# Minibinder edits against a putative ubiquitin-conjugating enzyme E2

The target was a putative eukaryotic ubiquitin-conjugating enzyme E2.

Target sequence: MANIARELLKKQFIELTRDHNAGFSVGLVDESNFFEWNVCFEGPKNTLYEGGIYNATLSFPSDFPNHPPQMKFTQEMWHPNVFPDGRVCISILHPPGVDIYNEQEKPEERWRPIWSVEGILVSVISMLNEPNLESPANVDAAVQLKNNIHEYKSKVRALARMC

Starting binder sequence: SAGDTPEQRARKLAKLRIVAKYVIRKIERGEPPEDYAVQMRQIRARLHSSLGYPEDHEVMRKYRAAAAGTAGELKAFLEELLELQ

The predicted pose of the binder on its target:
């Protein structure tokens, strides 16, 4: 299980570090450990995140790709789908199966072994501009976005400038 | 590397600049070297493995000197990387 996961992760890491899109840079947190990645990306143009530079870790399970990685921002984020501690909460990073606490989420929207790490990163960057308010990881951010969008935008922009 | 098109090289430089900017901001906030050590290793890999600078190239020698120097010296080197062509 771990040997298969390590070889798959090594292959995807090498592929992702080659000349691809210009959207993000990946590295290993520890050069001897392919199960812990570090990612840097710039906030997308024409979003509230423009001008920010973001860093996150990806922590992969020993049975990858059977279960998804955990992705965690290493700096303060203000977003309905990012927990206060930085953990990213989107459907493709949820374990396979039905979540009785989130009936809006369909099983086919959750983690599937065919997802590439590049696909995860594209999805997370897309999430920044398309928050899901139906089952928020950060209720305070979701409530602020719904009820006081000017304060929401101001806080997001202030954090982007500090990054 | 030697086989890159101008477009491929531009994309590799863009990725280098992302990480360099991140470290510059950490330095400006007075954060300790431990907090950006991972990103410094990414910068090294971007210079050596991605852009193809051999270990004896001037840029790699400057990298090693900057990484061993003061935060101000490191920042100055990283700012030079933002203009690398």
């Amino acid at each position: 299980m771990a040997n298969i996961a390590r070889e798959l992760l090594k292959k995807q890491f090498i592929e992702l570090t080659r000349d691809h899109n210009a959207g993000f840079s990946v590295g290993l947190v520890d050069e001897s450990n392919f199960f812990e990645w570090n990612v840097c990306f710039e906030g997308p143009k024409n979003t509230l995140y423009e001008g920010g530079i973001y860093n996150a870790t990806l922590s992969f399970p020993s049975d990858f790709p059977n279960h998804p990685p955990q992705m965690k921002f290493t700096q303060e984020m203000w977003h309905p789908n990012v927990f206060p501690d930085g953990r990213v909460c989107i459907s493709i990073l949820h374990p396979p199966g039905v979540d009785i606490y989130n009936e809006q989420e369909k099983p086919e929207e959750r983690w599937r072994p065919i997802w590439s790490v590049e696909g995860i990163l594209v999805s997370v960057i897309s999430m920044l501009n398309e928050p899901n308010l139906e089952s928020p990881a950060n209720v305070d951010a979701a409530v602020q976005l719904k009820n006081n969008i000017h304060e929401y935008k101001s806080k997001v922009r202030a954090l982007a400038r500090m990054c | 590397s030697a086989g890159d098109t101008p477009e491929q090289r531009a994309r590799k430089l863009a990725k280098l600049r992302i990480v360099a900017k991140y470290v510059i901001r950490k330095i400006e906030r007075g954060e300790p070297p431990e907090d950006y050590a991972v990103q410094m290793r990414q910068i090294r890999a971007r210079l050596h493995s991605s852009l193809g600078y051999p270990e004896d190239h001037e840029v790699m020698r400057k990298y090693r000197a900057a990484a061993a120097g003061t935060a101000g010296e490191l920042k100055a080197f990283l700012e030079e990387l933002l203009e690398l062509q």

All structures and binding outcomes here are predictions from modelled interfaces, not measurements.

## R11K/R29M

In the binder's first helix, Arg11 lay against target Asn21 and Ala22, while Arg29 hydrogen-bonded to the backbone of target Met162. The mutant had lower predicted affinity than the starting template and could not be placed reliably on the target. Methionine lacks arginine's hydrogen-bond donors, which may have mattered, but neither edit was tested alone.

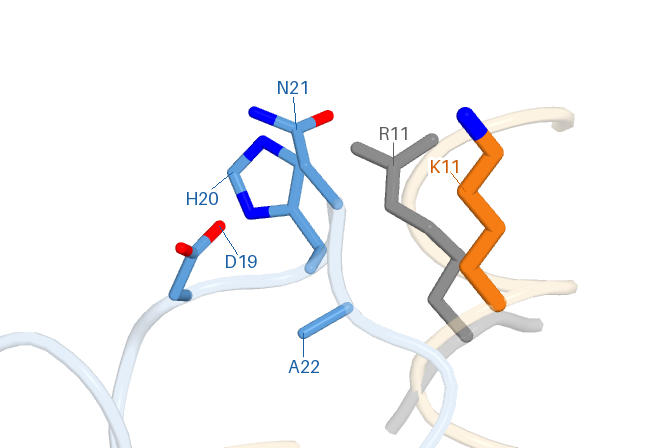
R11K near target Asn21 and Ala22, with the old side chain gray, the new one orange and target residues blue. Each close-up shows one of several predicted models, with close polar atoms joined by dashes; the text follows the consensus of the predictions, so the two can differ.

## I18W/Q42L

Binder Ile18, in the first helix, rested on target strand residues Cys40, Phe41 and Glu42. From the second helix, binder Gln42 hydrogen-bonded to target Ser25 and lay across Val26 and Gly27. This mutant was expected to be a weaker binder, and its position was uncertain. Tryptophan may have been too bulky for the strand surface, and leucine could not supply the hydrogen bond.

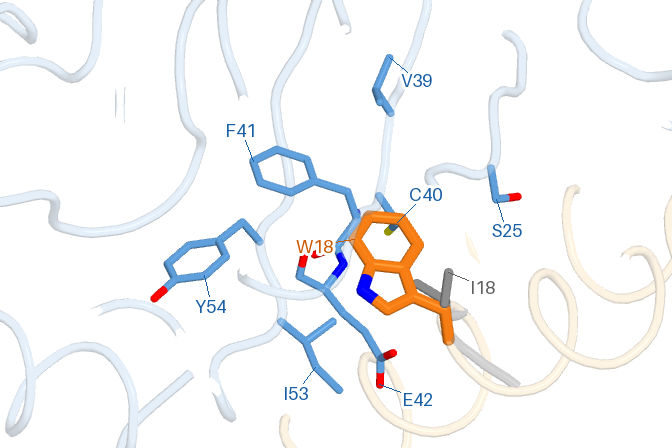
I18W laid onto the template's pose, near target Cys40, Phe41 and Glu42.

## R11K/Q42V

These edits replaced binder Arg11, beside target Asn21 and Ala22, and binder Gln42, which spanned target Ser25 to Gly27. Predicted affinity was about the same, and the template was kept.

Binder Lys11 touched target Asp19 and Ala22, while Val42 reached only Gly27. Binder Arg46 gained a hydrogen bond to the target's Val26 backbone and Arg29 settled against Met162. These gains perhaps offset the losses, which included binder Arg41's salt bridge to target Glu31.

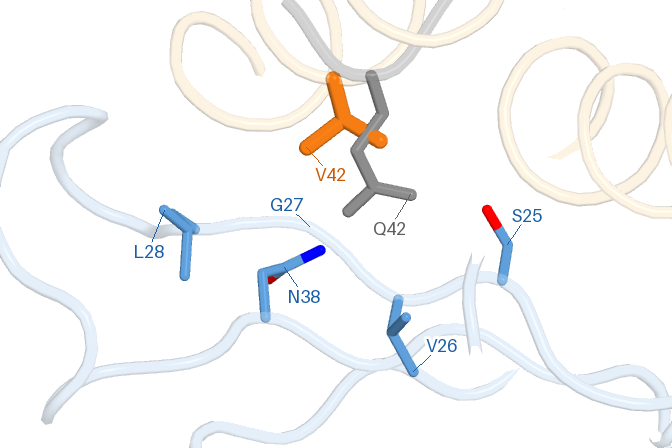
Q42V beside target Ser25, Val26 and Gly27.

## K15A

Lys15, in the binder's first helix, hydrogen-bonded to the backbone of target Asn21 and touched Ala22 and Phe24. Predicted affinity fell with alanine, and no dependable binding arrangement emerged. This single edit suggested that the target loop needed lysine's reach, its charged amine, or both.

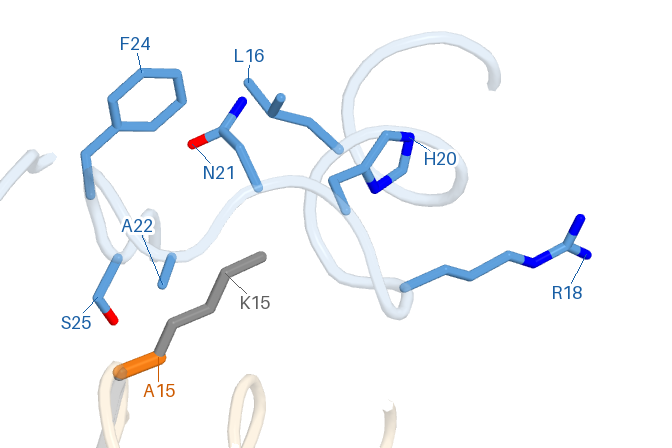
K15A laid onto the template's pose, near target Asn21, Ala22 and Phe24.

## K12E/Q42E

Binder Lys12, in the first helix, touched target Asp19, and binder Gln42 hydrogen-bonded to target Ser25. With glutamate at both positions, a weaker binder was expected, and the model left its placement unresolved. Repulsion from Asp19 was one plausible cause, and burying a charge against the target's strand was another.

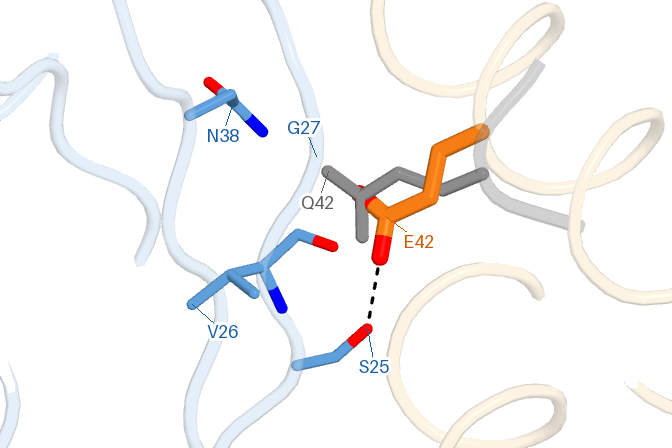
Q42E beside target Ser25, Gly27 and Asn38.

## K21R/A45R

Binder Lys21, in the first helix, formed a salt bridge with target Glu42 and leaned on Ile53. Binder Ala45, in the second, had no lasting contact with the target. The mutant's predicted affinity was lower, and its contacts could not be assigned reliably. Arginine preserved the charge at position 21, so the added bulk at either site may have been responsible.

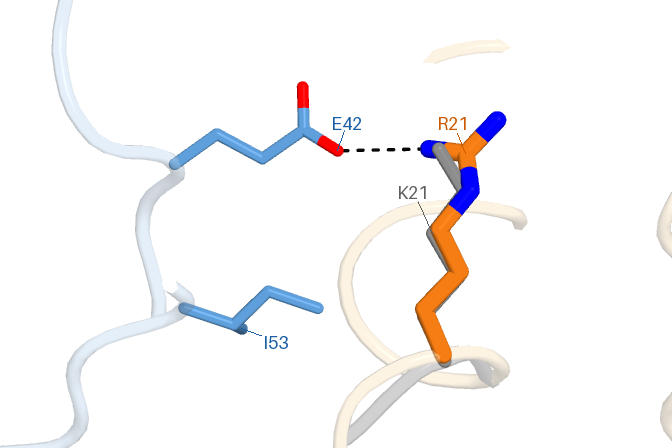
K21R beside target Glu42 and Ile53.

## Q8I/R29I

Toward opposite ends of the binder's first helix, Gln8 grazed target Asp19 and Arg29 hydrogen-bonded to the backbone of target Met162. Predicted affinity was essentially unchanged, so the template stayed. Neither isoleucine held a contact with the target, although binder Arg11 gained a hydrogen bond to target Asn21. The bond to Met162 therefore appeared dispensable in this setting.

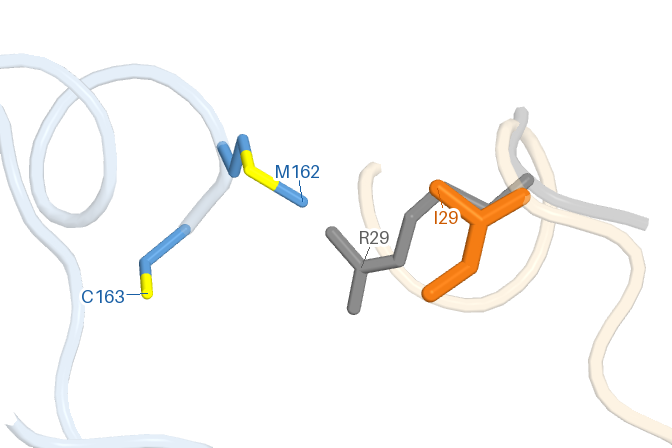
R29I near target Met162 and Cys163.

## I18Y/Q42E

Binder Ile18 covered target Cys40 through Glu42, and binder Gln42 lay over target Ser25 through Gly27. This mutant was expected to be a far weaker binder, and it found no convincing position on the target. As with tryptophan, an aromatic ring at position 18 may have crowded the surface, though the accompanying glutamate could also explain the loss.

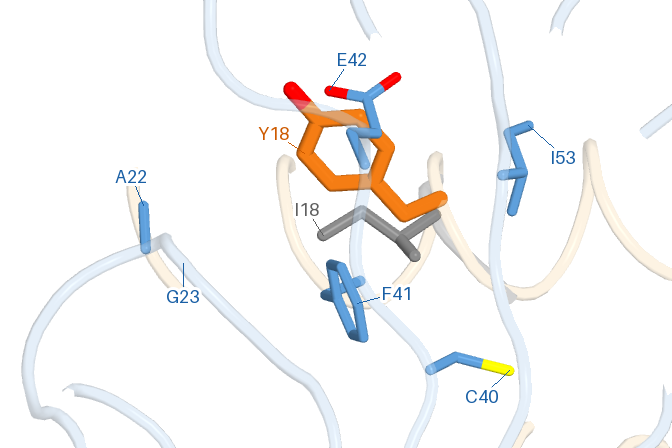
I18Y laid onto the template's pose, near target Cys40, Phe41 and Glu42.

## R25F/R41K

Arg25, in the binder's first helix, hydrogen-bonded to the backbones of target Gly51 and Cys163 and rested against Ile53 and Cys163. Arg41, in its second helix, bonded to the target's Val29 backbone and formed a salt bridge with Glu31. Predicted affinity dropped, and the modelled complex was unreliable. Phenylalanine could not donate those backbone bonds, and the shorter lysine may have reached its partners less well.

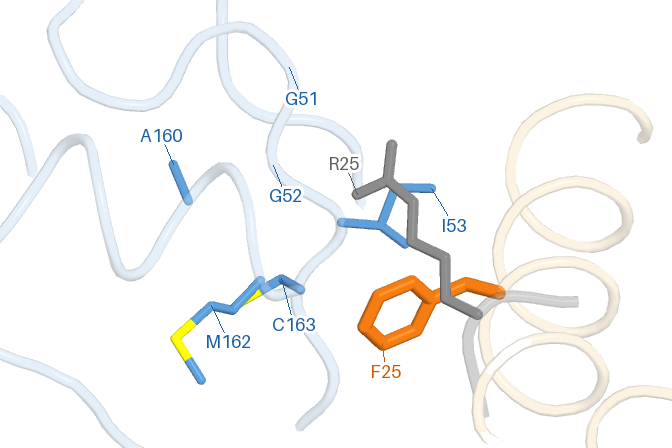
R25F near target Gly51, Ile53 and Cys163.

## K12Q/R46H

Binder Lys12 touched target Asp19, while Arg46, in the binder's second helix, hydrogen-bonded to target Ser25. Predicted affinity was far higher, and this mutant became the template.

Binder Gln12 hydrogen-bonded to the backbone of target Thr17, and His46 kept the bond to Ser25. Binder Lys15 now touched target Ser25 as well, and Gln42 added a bond to its backbone. Binder Arg11 shifted from target Asn21 to Asp19, and Arg41 lost its salt bridge. The shorter polar side chains may have allowed a closer fit around Ser25, but the credit belonged to the pair.

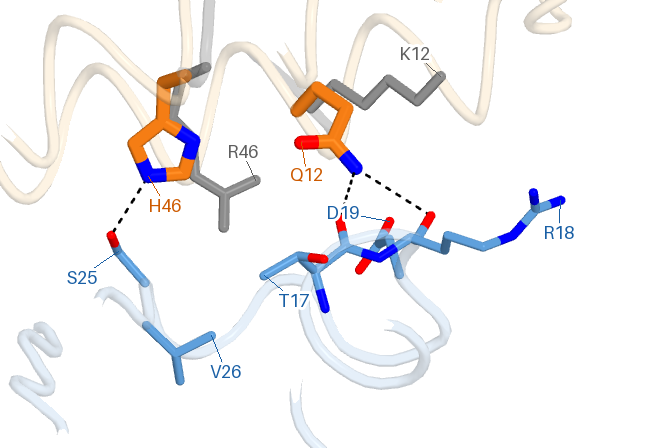
K12Q/R46H with target Thr17, Asp19 and Ser25.

## R25K/Q42E

In the new template, binder Arg25 bonded to the target's Gly51 backbone and touched Ile53 and Cys163. Binder Gln42 hydrogen-bonded to target Asn38 and to Ser25's side chain and backbone. The mutant was expected to be a much weaker binder, with no trustworthy placement. Lysine lacked arginine's broad, flat tip and glutamate lacked glutamine's donor group, so either could have contributed.

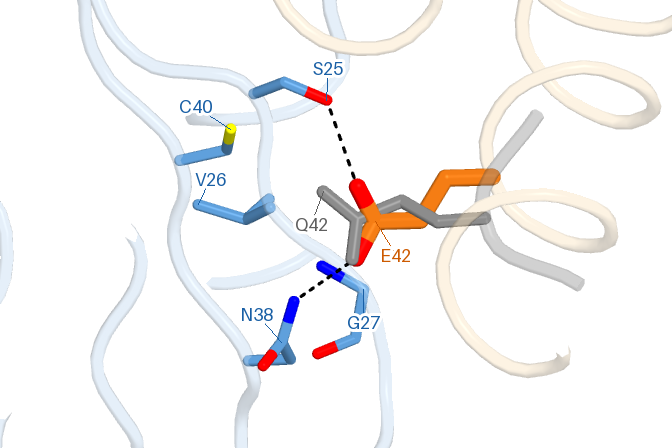
Q42E among target Ser25, Gly27 and Asn38.

## Q42D

This edit changed only binder Gln42, the partner of target Ser25, Val26, Gly27 and Asn38. Predicted affinity was far lower, and the binder's position became uncertain. Aspartate is shorter, negatively charged and unable to donate a side-chain hydrogen bond. Since neutral valine had been tolerated in an earlier pair and every glutamate mutant had fared badly, a poorly compensated charge seemed the likeliest cause.

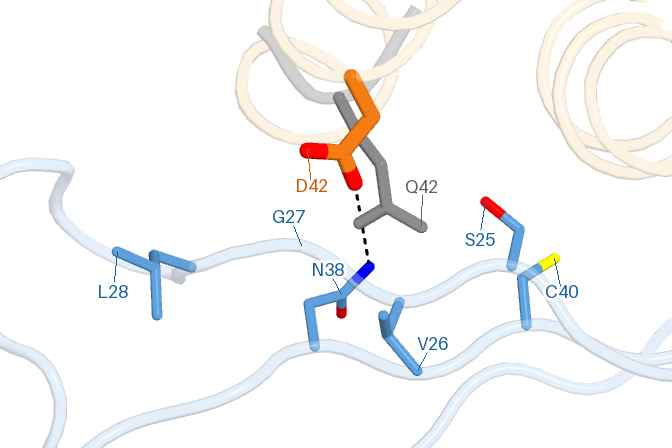
Q42D among target Ser25, Gly27 and Asn38.

## K15R/K21D

Binder Lys15 bonded to the target's Asn21 backbone and touched Ser25, while binder Lys21 paired with target Glu42 beside Ile53. A far weaker binder was expected, and the model could not settle on a complex. Aspartate facing target Glu42 would probably turn attraction into repulsion. Whether arginine could serve at position 15 remained open.

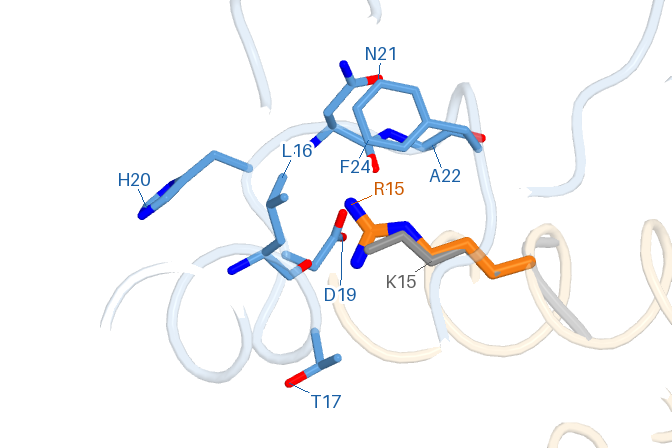
K15R laid onto the template's pose, near target Asn21, Ala22 and Phe24.

## K26L/R29Q

Both edits fell in the binder's first helix, where Lys26 had no persistent target contact and Arg29 now rested against target Met162. Predicted affinity rose, and the mutant was carried forward as the template.

Binder Gln29 hydrogen-bonded to the Met162 backbone, and binder Tyr22 gained a bond to target Thr74. Leu26 stayed clear of the target. Glutamine's amide may have suited the exposed backbone, while leucine may have steadied the helix, but their effects were not separated.

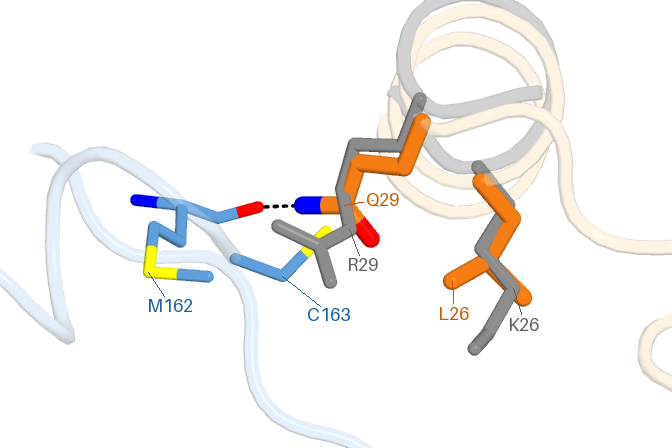
K26L/R29Q near target Met162 and Cys163.

## V38N/S49D

In the binder's second helix, Val38 sat against target Val29 and Asn38, while Ser49 made no regular contact. This mutant had lower predicted affinity. The binder's new Asn38 touched only target Val29, and its Asp49 engaged nothing on the target. Losing nonpolar packing was a plausible cause, although both new residues also favor helices only weakly.

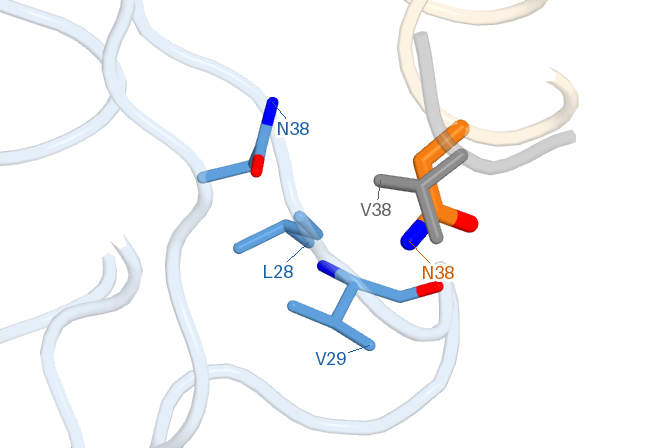
V38N beside target Val29 and Asn38.

## R25W

Binder Arg25 bonded to the target's Gly51 backbone and lay against Ile53 and Cys163. With tryptophan there, the mutant was expected to be a weaker binder.

The ring rested on target Met162 instead, and binder Gln29 lost its bond to that residue's backbone. Binder Lys21 gained a contact with target Cys163. Together with the phenylalanine and lysine mutants, this suggested that the site preferred arginine's combination of reach and hydrogen bonding.

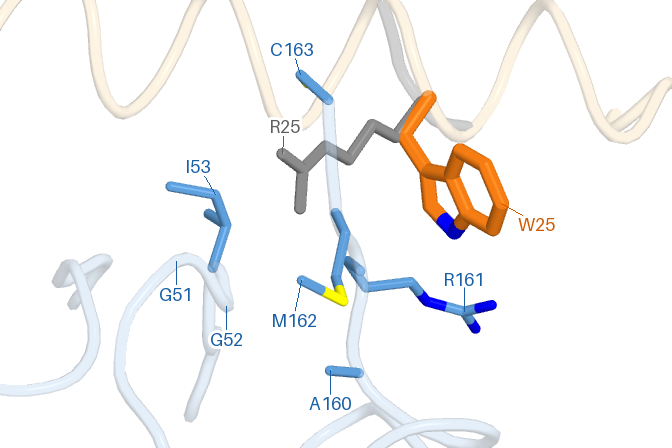
R25W near target Gly51, Ile53, Met162 and Cys163.

## S49V

Ser49, in the binder's second helix, had no sustained contact with the target. Valine gave higher predicted affinity, and the edit was kept. Val49 did not engage the target either, so the contacts did not explain the gain. An effect on the binder's own packing was possible.

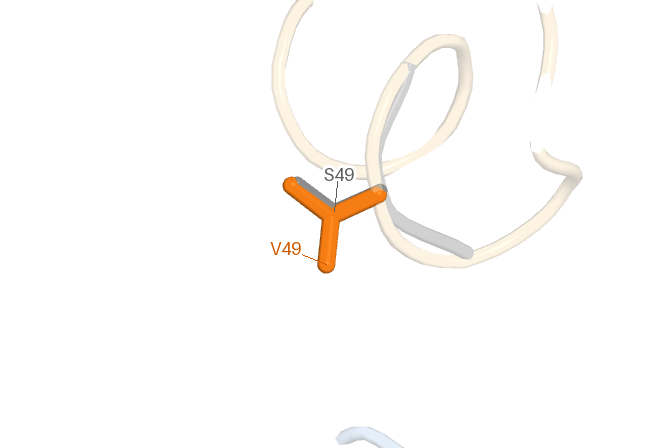
S49V, with no target residue close enough to be drawn.

## The final design

The best design carried K12Q/K26L/R29Q/R46H/S49V. Its modelled interface was confident, and it was expected to be a far stronger binder than the starting design.

Final sequence: SAGDTPEQRARQLAKLRIVAKYVIRLIEQGEPPEDYAVQMRQIRAHLHVSLGYPEDHEVMRKYRAAAAGTAGELKAFLEELLELQ

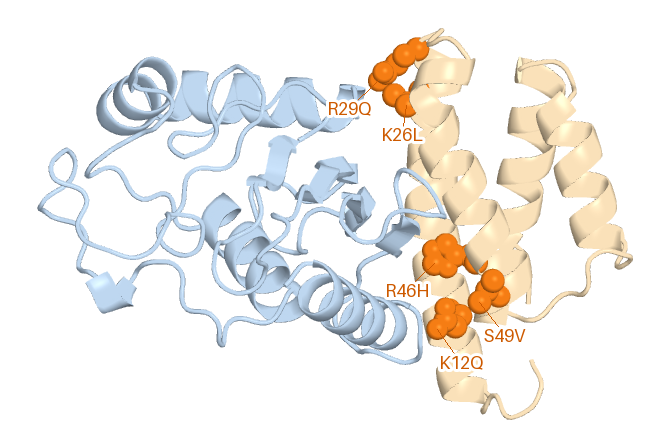
The final complex, with the target pale blue, the binder pale orange and the side chains that differ from the start as orange spheres.

## What the predictions favored

Along the binder's first helix, the predictions favored compact, nonpolar Ile18 over target Cys40 to Glu42, Lys21 opposite target Glu42, and Arg25 reaching the target's Gly51 and Cys163 backbones. Binder Lys15 appeared to need its long, charged side chain and finished bonded to the backbones of target Leu16 and Arg18. Binder Tyr22, never edited, covered target Cys40, Ile53 and Asn55. Neutral amides at binder positions 12 and 29 met the backbones of target Thr17 and Met162, though each arrived with another edit.

On the second helix, the best design placed Gln42 and His46 as hydrogen-bonding partners for target Ser25, and nonpolar Val38 against target Val29. Binder Gln39 bonded to target Asn55, and Arg41 to the target's Val29 backbone. Valine was preferred to serine at binder position 49, outside the contact surface.

The clearest changes to avoid, each tested alone, were alanine at binder position 15, tryptophan at 25 and aspartate at 42. Paired edits also argued, less firmly, against aromatic rings at 18, asparagine at 38, and negative charge at 12, 21 or 42.